# Designing a minibinder against 2-C-methyl-D-erythritol 4-phosphate cytidylyltransferase

The target was 2-C-methyl-D-erythritol 4-phosphate cytidylyltransferase from Actinomycetota.

Target sequence: MKVLRVAAVVAGAGRGSRIGSPGGMQFLSLGGVPVLARTLLNVEAVPEVEEVVLVVNPEDRDRAEREIVSAYRLGKVAAVVEGGEWRQESVHNALRSISSQPDFILVHDGARPLAGPSLFARVIKALRDSECEGVITAVPVVDTIKEVEGGWIVRTPDRHRLWAVQTPQCFRATALLDAHERACREGVWATDDAALLERYRYRVRVVEGEVANIKITYPTDILVAEALLEKGGLDVVLPGGTGI

Starting binder: MNEFLEFIYQARRQLRKIFFQYFGNQGDGDDDDYDFGDFDDDELEEFDEFIREFQKRLRKRLDKFDN

Predicted starting complex, target first:
Amino acid sequence: MKVLRVAAVVAGAGRGSRIGSPGGMQFLSLGGVPVLARTLLNVEAVPEVEEVVLVVNPEDRDRAEREIVSAYRLGKVAAVVEGGEWRQESVHNALRSISSQPDFILVHDGARPLAGPSLFARVIKALRDSECEGVITAVPVVDTIKEVEGGWIVRTPDRHRLWAVQTPQCFRATALLDAHERACREGVWATDDAALLERYRYRVRVVEGEVANIKITYPTDILVAEALLEKGGLDVVLPGGTGI
Amino acid sequence: MNEFLEFIYQARRQLRKIFFQYFGNQGDGDDDDYDFGDFDDDELEEFDEFIREFQKRLRKRLDKFDN
Repeated sequence: MKVLRVAAVVAGAGRGSRIGSPGGMQFLSLGGVPVLARTLLNVEAVPEVEEVVLVVNPEDRDRAEREIVSAYRLGKVAAVVEGGEWRQESVHNALRSISSQPDFILVHDGARPLAGPSLFARVIKALRDSECEGVITAVPVVDTIKEVEGGWIVRTPDRHRLWAVQTPQCFRATALLDAHERACREGVWATDDAALLERYRYRVRVVEGEVANIKITYPTDILVAEALLEKGGLDVVLPGGTGI
Repeated sequence: MNEFLEFIYQARRQLRKIFFQYFGNQGDGDDDDYDFGDFDDDELEEFDEFIREFQKRLRKRLDKFDN
């Protein structure tokens, strides 16, 4: 029986990581543990993942090595690489640094500390059991969405067909690498990795994510994340052992 | 379930709105530095009390969604 080989890219770089706090949201403490450390501990606990590449802004590289990777003994992290100005470039830099020959590549936001190993396993299984090249997590859209042009409403999409994208996302390695390589050569930009795959006619499916899997984008999101941890029932690594 | 999703969404939205009111863009828009020293002691105390009460209500409401 062939063992499925998975590499993970954890994205902690790009323009958005500077909003709301010096040094980025990923270094904020969540129940005494940095957001990024919680994220990586959850990825570390995924049995199928053998290699993790962490991508951060250049100014954060030394801090991430010391305060996150070394401090929390993240043995699966094979490299900490510098990202670019945009998320797509940062993911591409990380992909080039993968040293294994994975079957699948997971892509996950460093600012999503509440995605536990069971969610990662579910996404990996969904891709393995399907004929598509990628699987993304998402939750239903809450607000009514309007398409607007020049201040005028163009249309109101059916909300039941609209989903808010999360990570983890999992892709067949050959398809993800091909999409990024072709995009780089052609000067193509997309909002996420799934959109790149769609651009090059790869098939991507959605699986339902988790409401608790919020992205920490404002400092106040820590308050919600802490409440979710204190409530209990999340499938996350608990590094402190006593207080969460 | 849509109730839990709606609750988390609205909680984050309310907190972001309050945060913006207290710590949002008060300068020219090119200033990256936020300084809590711009508020007097009474304003900071009011904000802290509101946050404590909001967190208490948040925890209480979250217990409803255990199943």

All structures and effects on binding described here were computed, not measured.

## Helix 1 and the target's Asp221

Step 1 was Arg16Asp, and the variant was predicted to bind worse than the starting binder, which served as the template. Arg16 had rested against the target's Tyr218 and formed a salt bridge with its Asp221. The variant could not be placed reliably, but a carboxylate facing Asp221 would probably have turned attraction into repulsion.

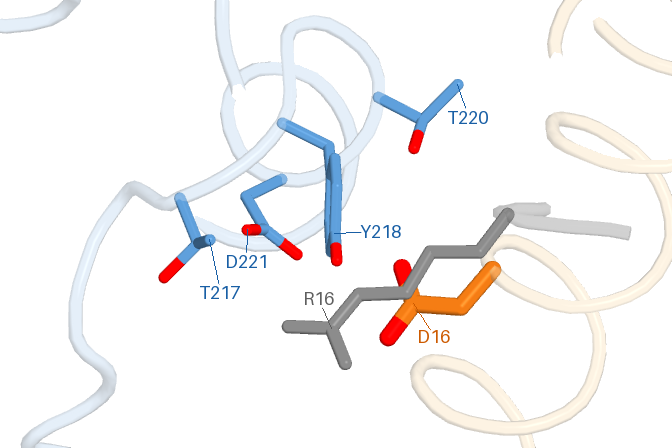
Arg16Asp near Thr217, Tyr218, Thr220 and Asp221, with the old side chain gray, the new one orange and target residues blue. Each close-up shows one of several predicted models, with close polar atoms joined by dashes; the description keeps to bonds found in a majority of the models.

Under Arg12Asn, in step 2, predicted affinity went down. Arg12 had touched the target's Ile214 and Val224, hydrogen-bonded to the Lys215 backbone and paired with Asp221. No dependable model emerged; asparagine may have been too short to reach these partners.

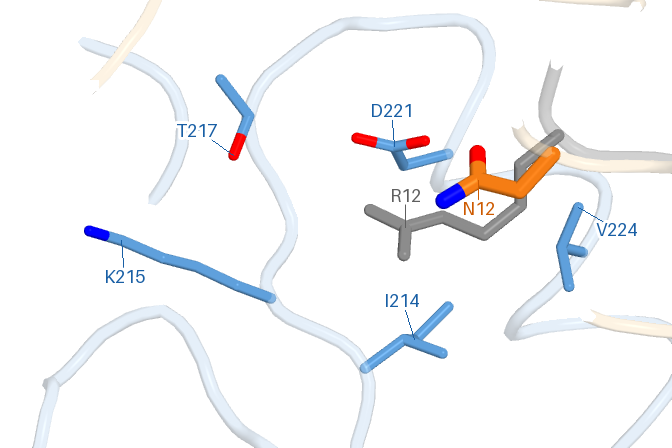
Arg12Asn among the target's Ile214, Lys215, Thr217, Asp221 and Val224.

## The nonpolar faces of both helices

In step 3, Phe4Ser and Leu62Phe together yielded a looser predicted binder. Phe4, on helix 1, had covered the target's Val211 and Leu228, while Leu62, on helix 2, had met Ala227, Leu228 and Lys231. The variant's placement was uncertain. Either stripping away one ring or crowding in another could have disturbed the packing around Leu228.

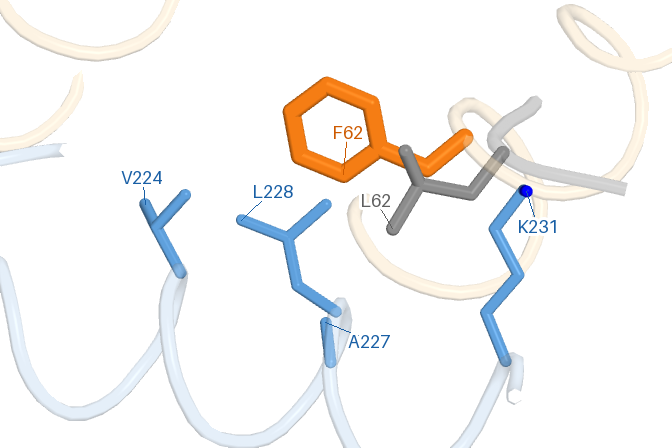
Leu62Phe, laid onto the template's pose, beside the target's Val224, Ala227, Leu228 and Lys231.

Leu5Val, in step 4, left the binder's predicted hold looser. Leu5 had nestled among the target's Val139, Pro140, Val142 and Val211. The new model was inconclusive, but valine is shorter and less suited to a helix, so it may have filled this patch poorly. The template stayed unchanged.

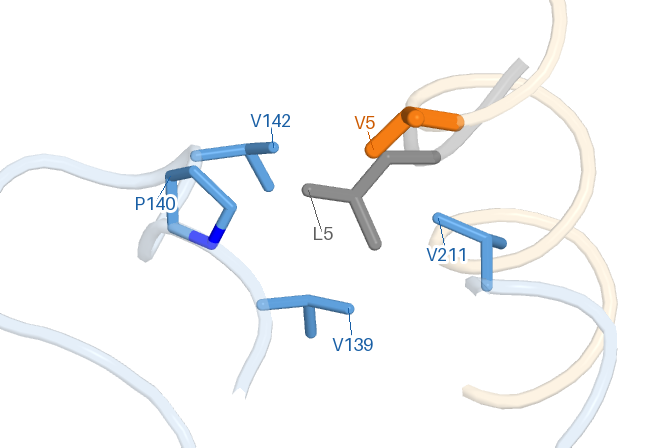
Leu5Val against the target's Val139, Pro140, Val142 and Val211.

Owing to Gln55Thr, in step 5, the modelled complex strengthened greatly. Both side chains only grazed the target's Leu223 from helix 2, while farther along the Leu62 backbone gained a hydrogen bond to the target's Lys231. The local contacts did not explain so large a gain, though a smaller side chain might have let the helix settle more closely. This variant became the template.

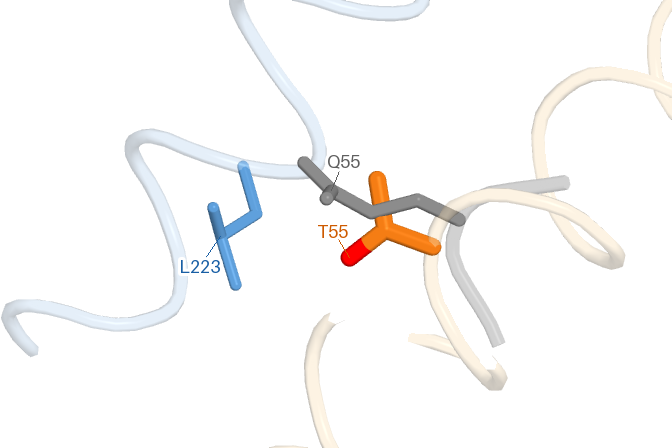
Gln55Thr beside the target's Leu223.

With Leu62Glu, in step 6, the complex was expected to form far less readily. The template's Leu62 had lain against the target's Ala227 and Lys231, and the variant had no trustworthy pose. Although glutamate can pair with lysine, putting a charge against alanine and the hydrocarbon part of that lysine probably cost more than it returned.

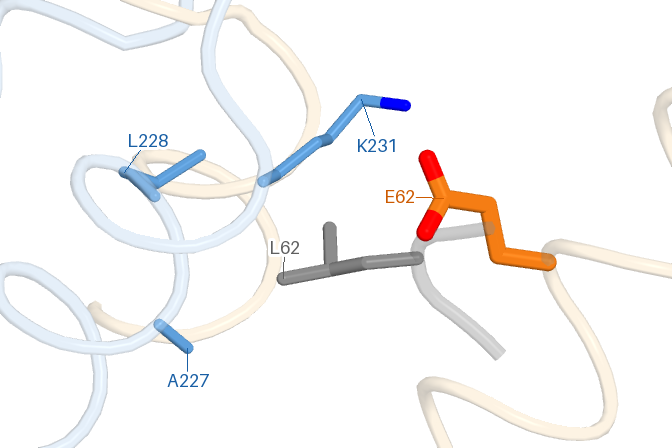
Leu62Glu near the target's Ala227, Leu228 and Lys231.

Step 7 combined Phe4Tyr and Ile8Tyr, and this variant was predicted to bind far worse. Phe4 had contacted the target's Val211 and Leu228, and Ile8 its Val211 and Val224. No clear binding mode remained. Burying hydroxyl groups or adding bulk at position 8 could have been responsible, but the edits were not separated.

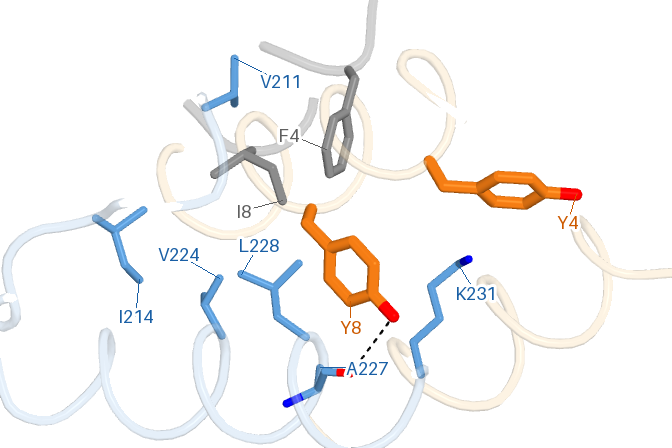
Ile8Tyr and Phe4Tyr among the target's Val211, Ile214, Val224, Ala227, Leu228 and Lys231.

## Polar contacts along helix 1

Under Arg12Gln, in step 8, predicted affinity went up. Glutamine kept arginine's contacts with the target's Ile214 and Val224, gave up the bond to the Lys215 backbone and exchanged the Asp221 salt bridge for a hydrogen bond. Meanwhile the binder's Arg16 gained a hydrogen bond to the target's Thr217 and recovered its salt bridge with Asp221.

Removing a neighboring positive charge may have freed Arg16 to engage that aspartate. Glutamine's extra methylene could explain why it fared better than asparagine, although the two were tried on different templates. Gln12 was carried forward with Thr55.

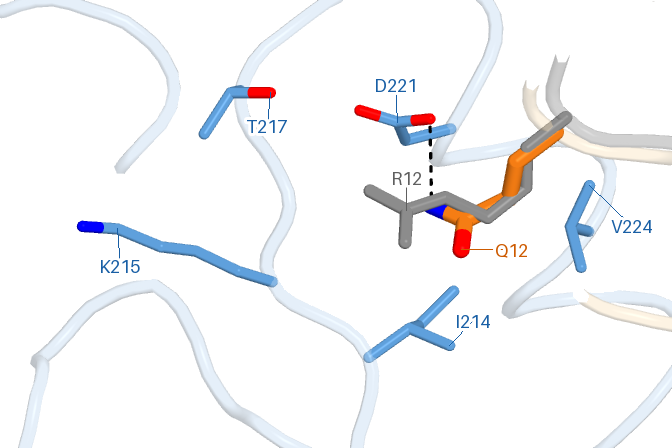
Arg12Gln among the target's Ile214, Lys215, Thr217, Asp221 and Val224.

In step 9, Tyr9His with Arg52Lys yielded a binder predicted to be about equivalent to the template. Histidine, like tyrosine, touched the target's Val142 and Asp143 and hydrogen-bonded to the latter. Position 52, on helix 2, had no consistent partner before or after. Neither edit was kept.

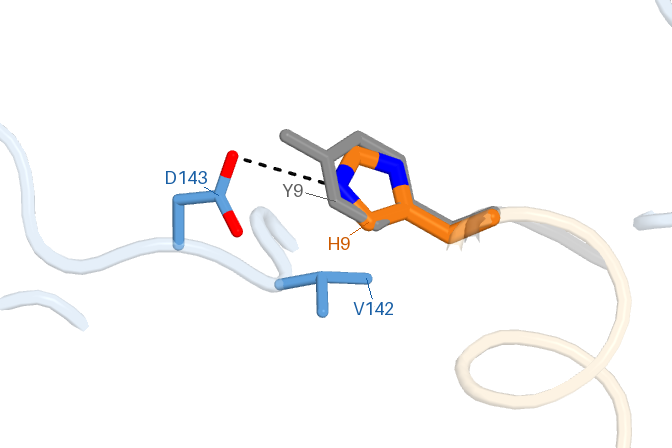
Tyr9His beside the target's Val142 and Asp143.

## Packing around the target's Thr220

Phe19Leu and Asn25Val, in step 10, left the predicted hold much looser. Phe19, on helix 1, had lain over the target's Pro219 and Thr220, whereas Asn25, in the binder's loop, had made no lasting contact. The variant could not be positioned with confidence. Losing the ring was a plausible cause, but a change in the loop could not be excluded.

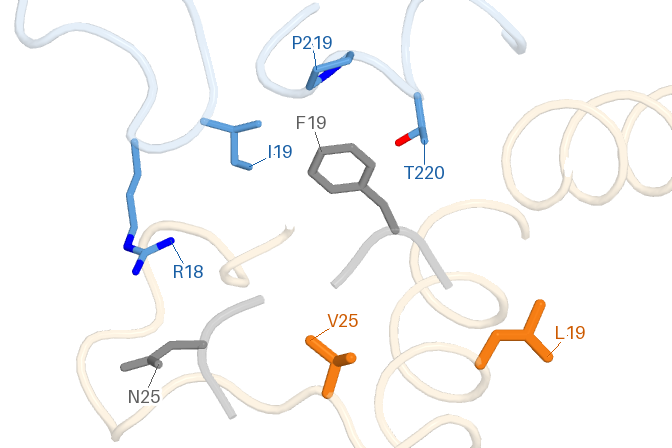
Phe19Leu and Asn25Val, laid onto the template's pose, near the target's Arg18, Ile19, Pro219 and Thr220.

Owing to Phe4Leu and Phe19Leu, in step 11, the modelled complex weakened greatly. Leu4 still touched the target's Val211 but no longer reached Leu228. Leu19 kept the target's Thr220 but traded Pro219 for Tyr218, and the binder's Arg16 lost its bond to Thr217. Nonpolar character alone seemed insufficient at one or both sites. Both variants carrying Leu19 had fared badly, though that edit was never tested alone.

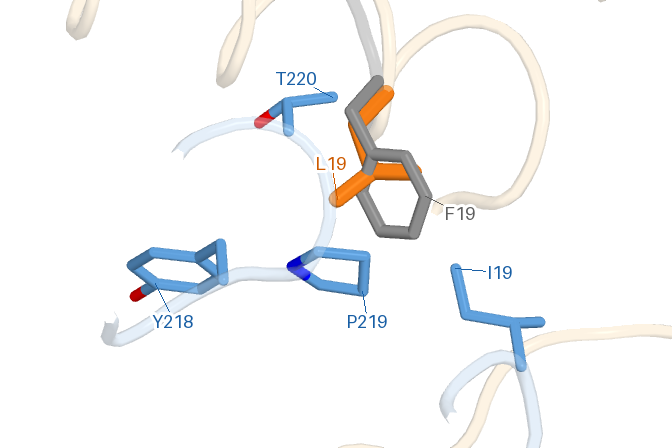
Phe19Leu near the target's Ile19, Tyr218, Pro219 and Thr220.

With Leu15Tyr and Asp66Asn, in step 12, the complex was expected to form far less readily. Leu15 had sat against the target's Thr220 and Leu223; tyrosine met Leu223 and Val224 instead. Asn66 lost the slight contact that aspartate had made with the target's Lys231. The binder also shifted, pulling its Phe4 off Leu228 and its Ile8 and Leu58 off Val224. The larger ring may have wedged the surfaces apart, although the lost charge could have contributed.

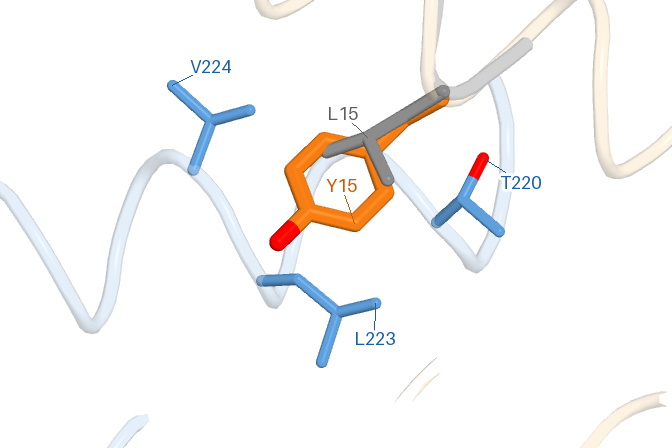
Leu15Tyr beside the target's Thr220, Leu223 and Val224.

## The loop and the edges of the interface

Step 13 was Tyr34Phe, and the variant was predicted to bind about the same. Tyr34, in the binder's loop, had no stable partner, while phenylalanine reached the target's Pro219. This added contact brought no evident benefit, so the template kept tyrosine.

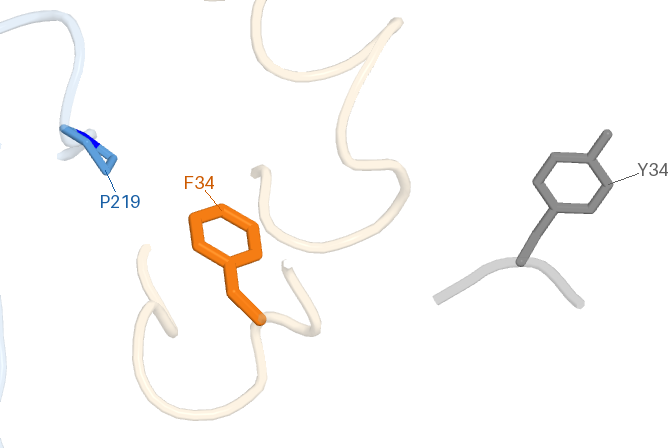
Tyr34Phe near the target's Pro219, with the old binder laid onto the new pose.

Under Tyr9His alone, in step 14, predicted affinity held steady. As in step 9, histidine preserved the contacts with the target's Val142 and Asp143, including the hydrogen bond. Either ring, bearing a hydrogen-bond donor, appeared adequate. Tyr9 stayed in the template.

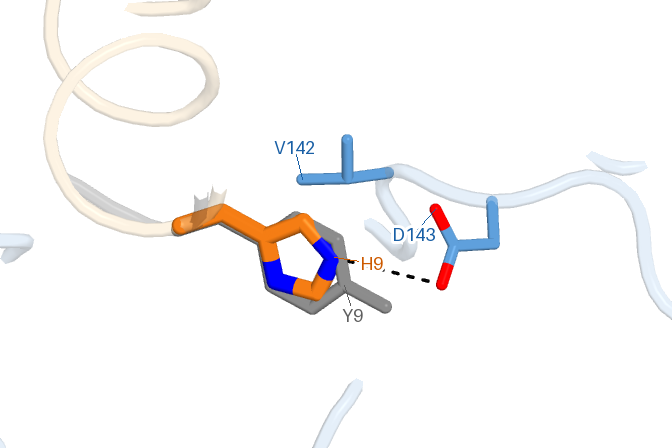
Tyr9His against the target's Val142 and Asp143.

In step 15, Asp28Pro and Asp66Pro together yielded a tighter predicted binder. Asp28 had made no regular contact from the loop, but Pro28 leaned on the target's Ile19. Pro66, like the aspartate it replaced, only brushed the target's Lys231, while the binder's Asn67 gained a hydrogen bond to that lysine. Proline restricts the backbone and may have steadied these flexible segments. Neither edit could be credited separately, and both joined the template.

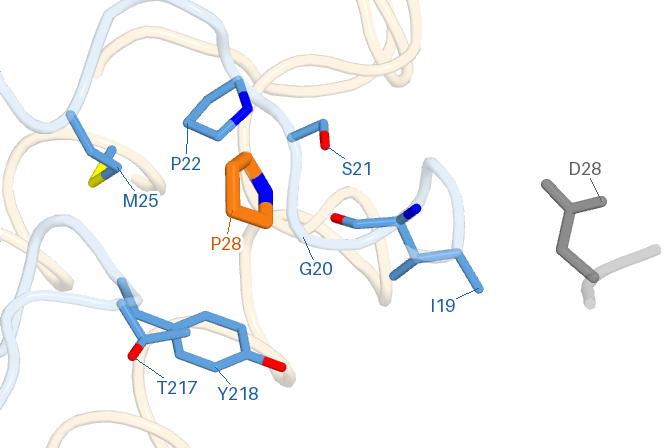
Asp28Pro near the target's Ile19, Gly20, Ser21, Pro22, Met25, Thr217 and Tyr218, with the old binder laid onto the new pose.

Phe4Ser, in step 16, left the predicted hold much looser and was discarded. Phe4 had bridged the target's Val211 and Leu228, and without it no reliable pose was found. A small polar side chain presumably left this patch uncovered. The same edit might therefore have been enough to explain step 3, leaving the effect of Leu62Phe unknown.

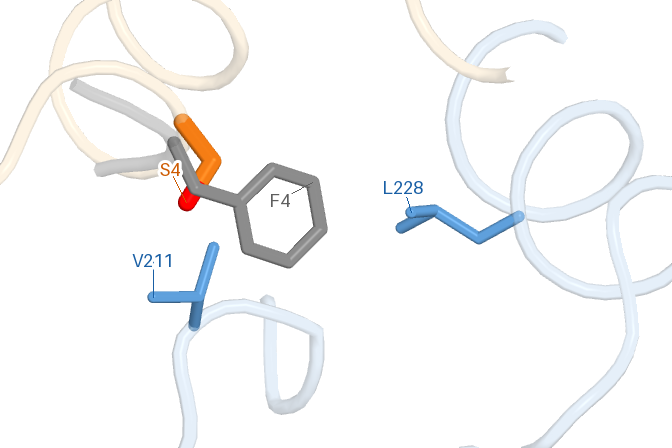
Phe4Ser beside the target's Val211 and Leu228.

## What the target asked of a binder

The best design carried Arg12Gln, Asp28Pro, Gln55Thr and Asp66Pro. It had a confidently modelled interface and was predicted to bind far better than the starting binder.

Final binder: MNEFLEFIYQAQRQLRKIFFQYFGNQGPGDDDDYDFGDFDDDELEEFDEFIREFTKRLRKRLDKFPN

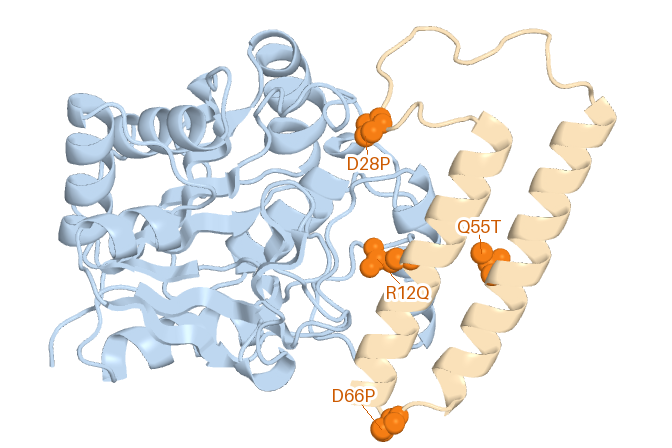
The final complex, with the target pale blue, the binder pale orange and side chains that differ from the start as orange spheres.

The predictions favored a closely fitted nonpolar face. On helix 1, this meant Phe4, Leu5 and Ile8 around the target's Val211, with Leu15 and Phe19 near its Thr220. On helix 2, Ile51, Leu58 and Leu62 followed the target's helix from Leu223 to Lys231, with the small Thr55 preferred to glutamine. The support was most direct for positions 4, 5, 55 and 62; positions 8, 15 and 19 were edited only in pairs, and 51 and 58 not at all.

Among polar contacts, the models favored a neutral Gln12 and a positive Arg16 facing the target's Asp221, and either tyrosine or histidine at position 9 facing its Asp143. The binder's Arg13 and Arg59, both untested, formed salt bridges with Asp143 and Glu230, respectively. Outside the helices, prolines at positions 28 and 66 were favored as a pair.

The predictions argued against shortening the side chains at positions 4 and 5, using asparagine at 12, or placing an acid at 16 or 62. More tentatively, they discouraged replacing the ring at 19 or crowding tyrosine into 8 or 15.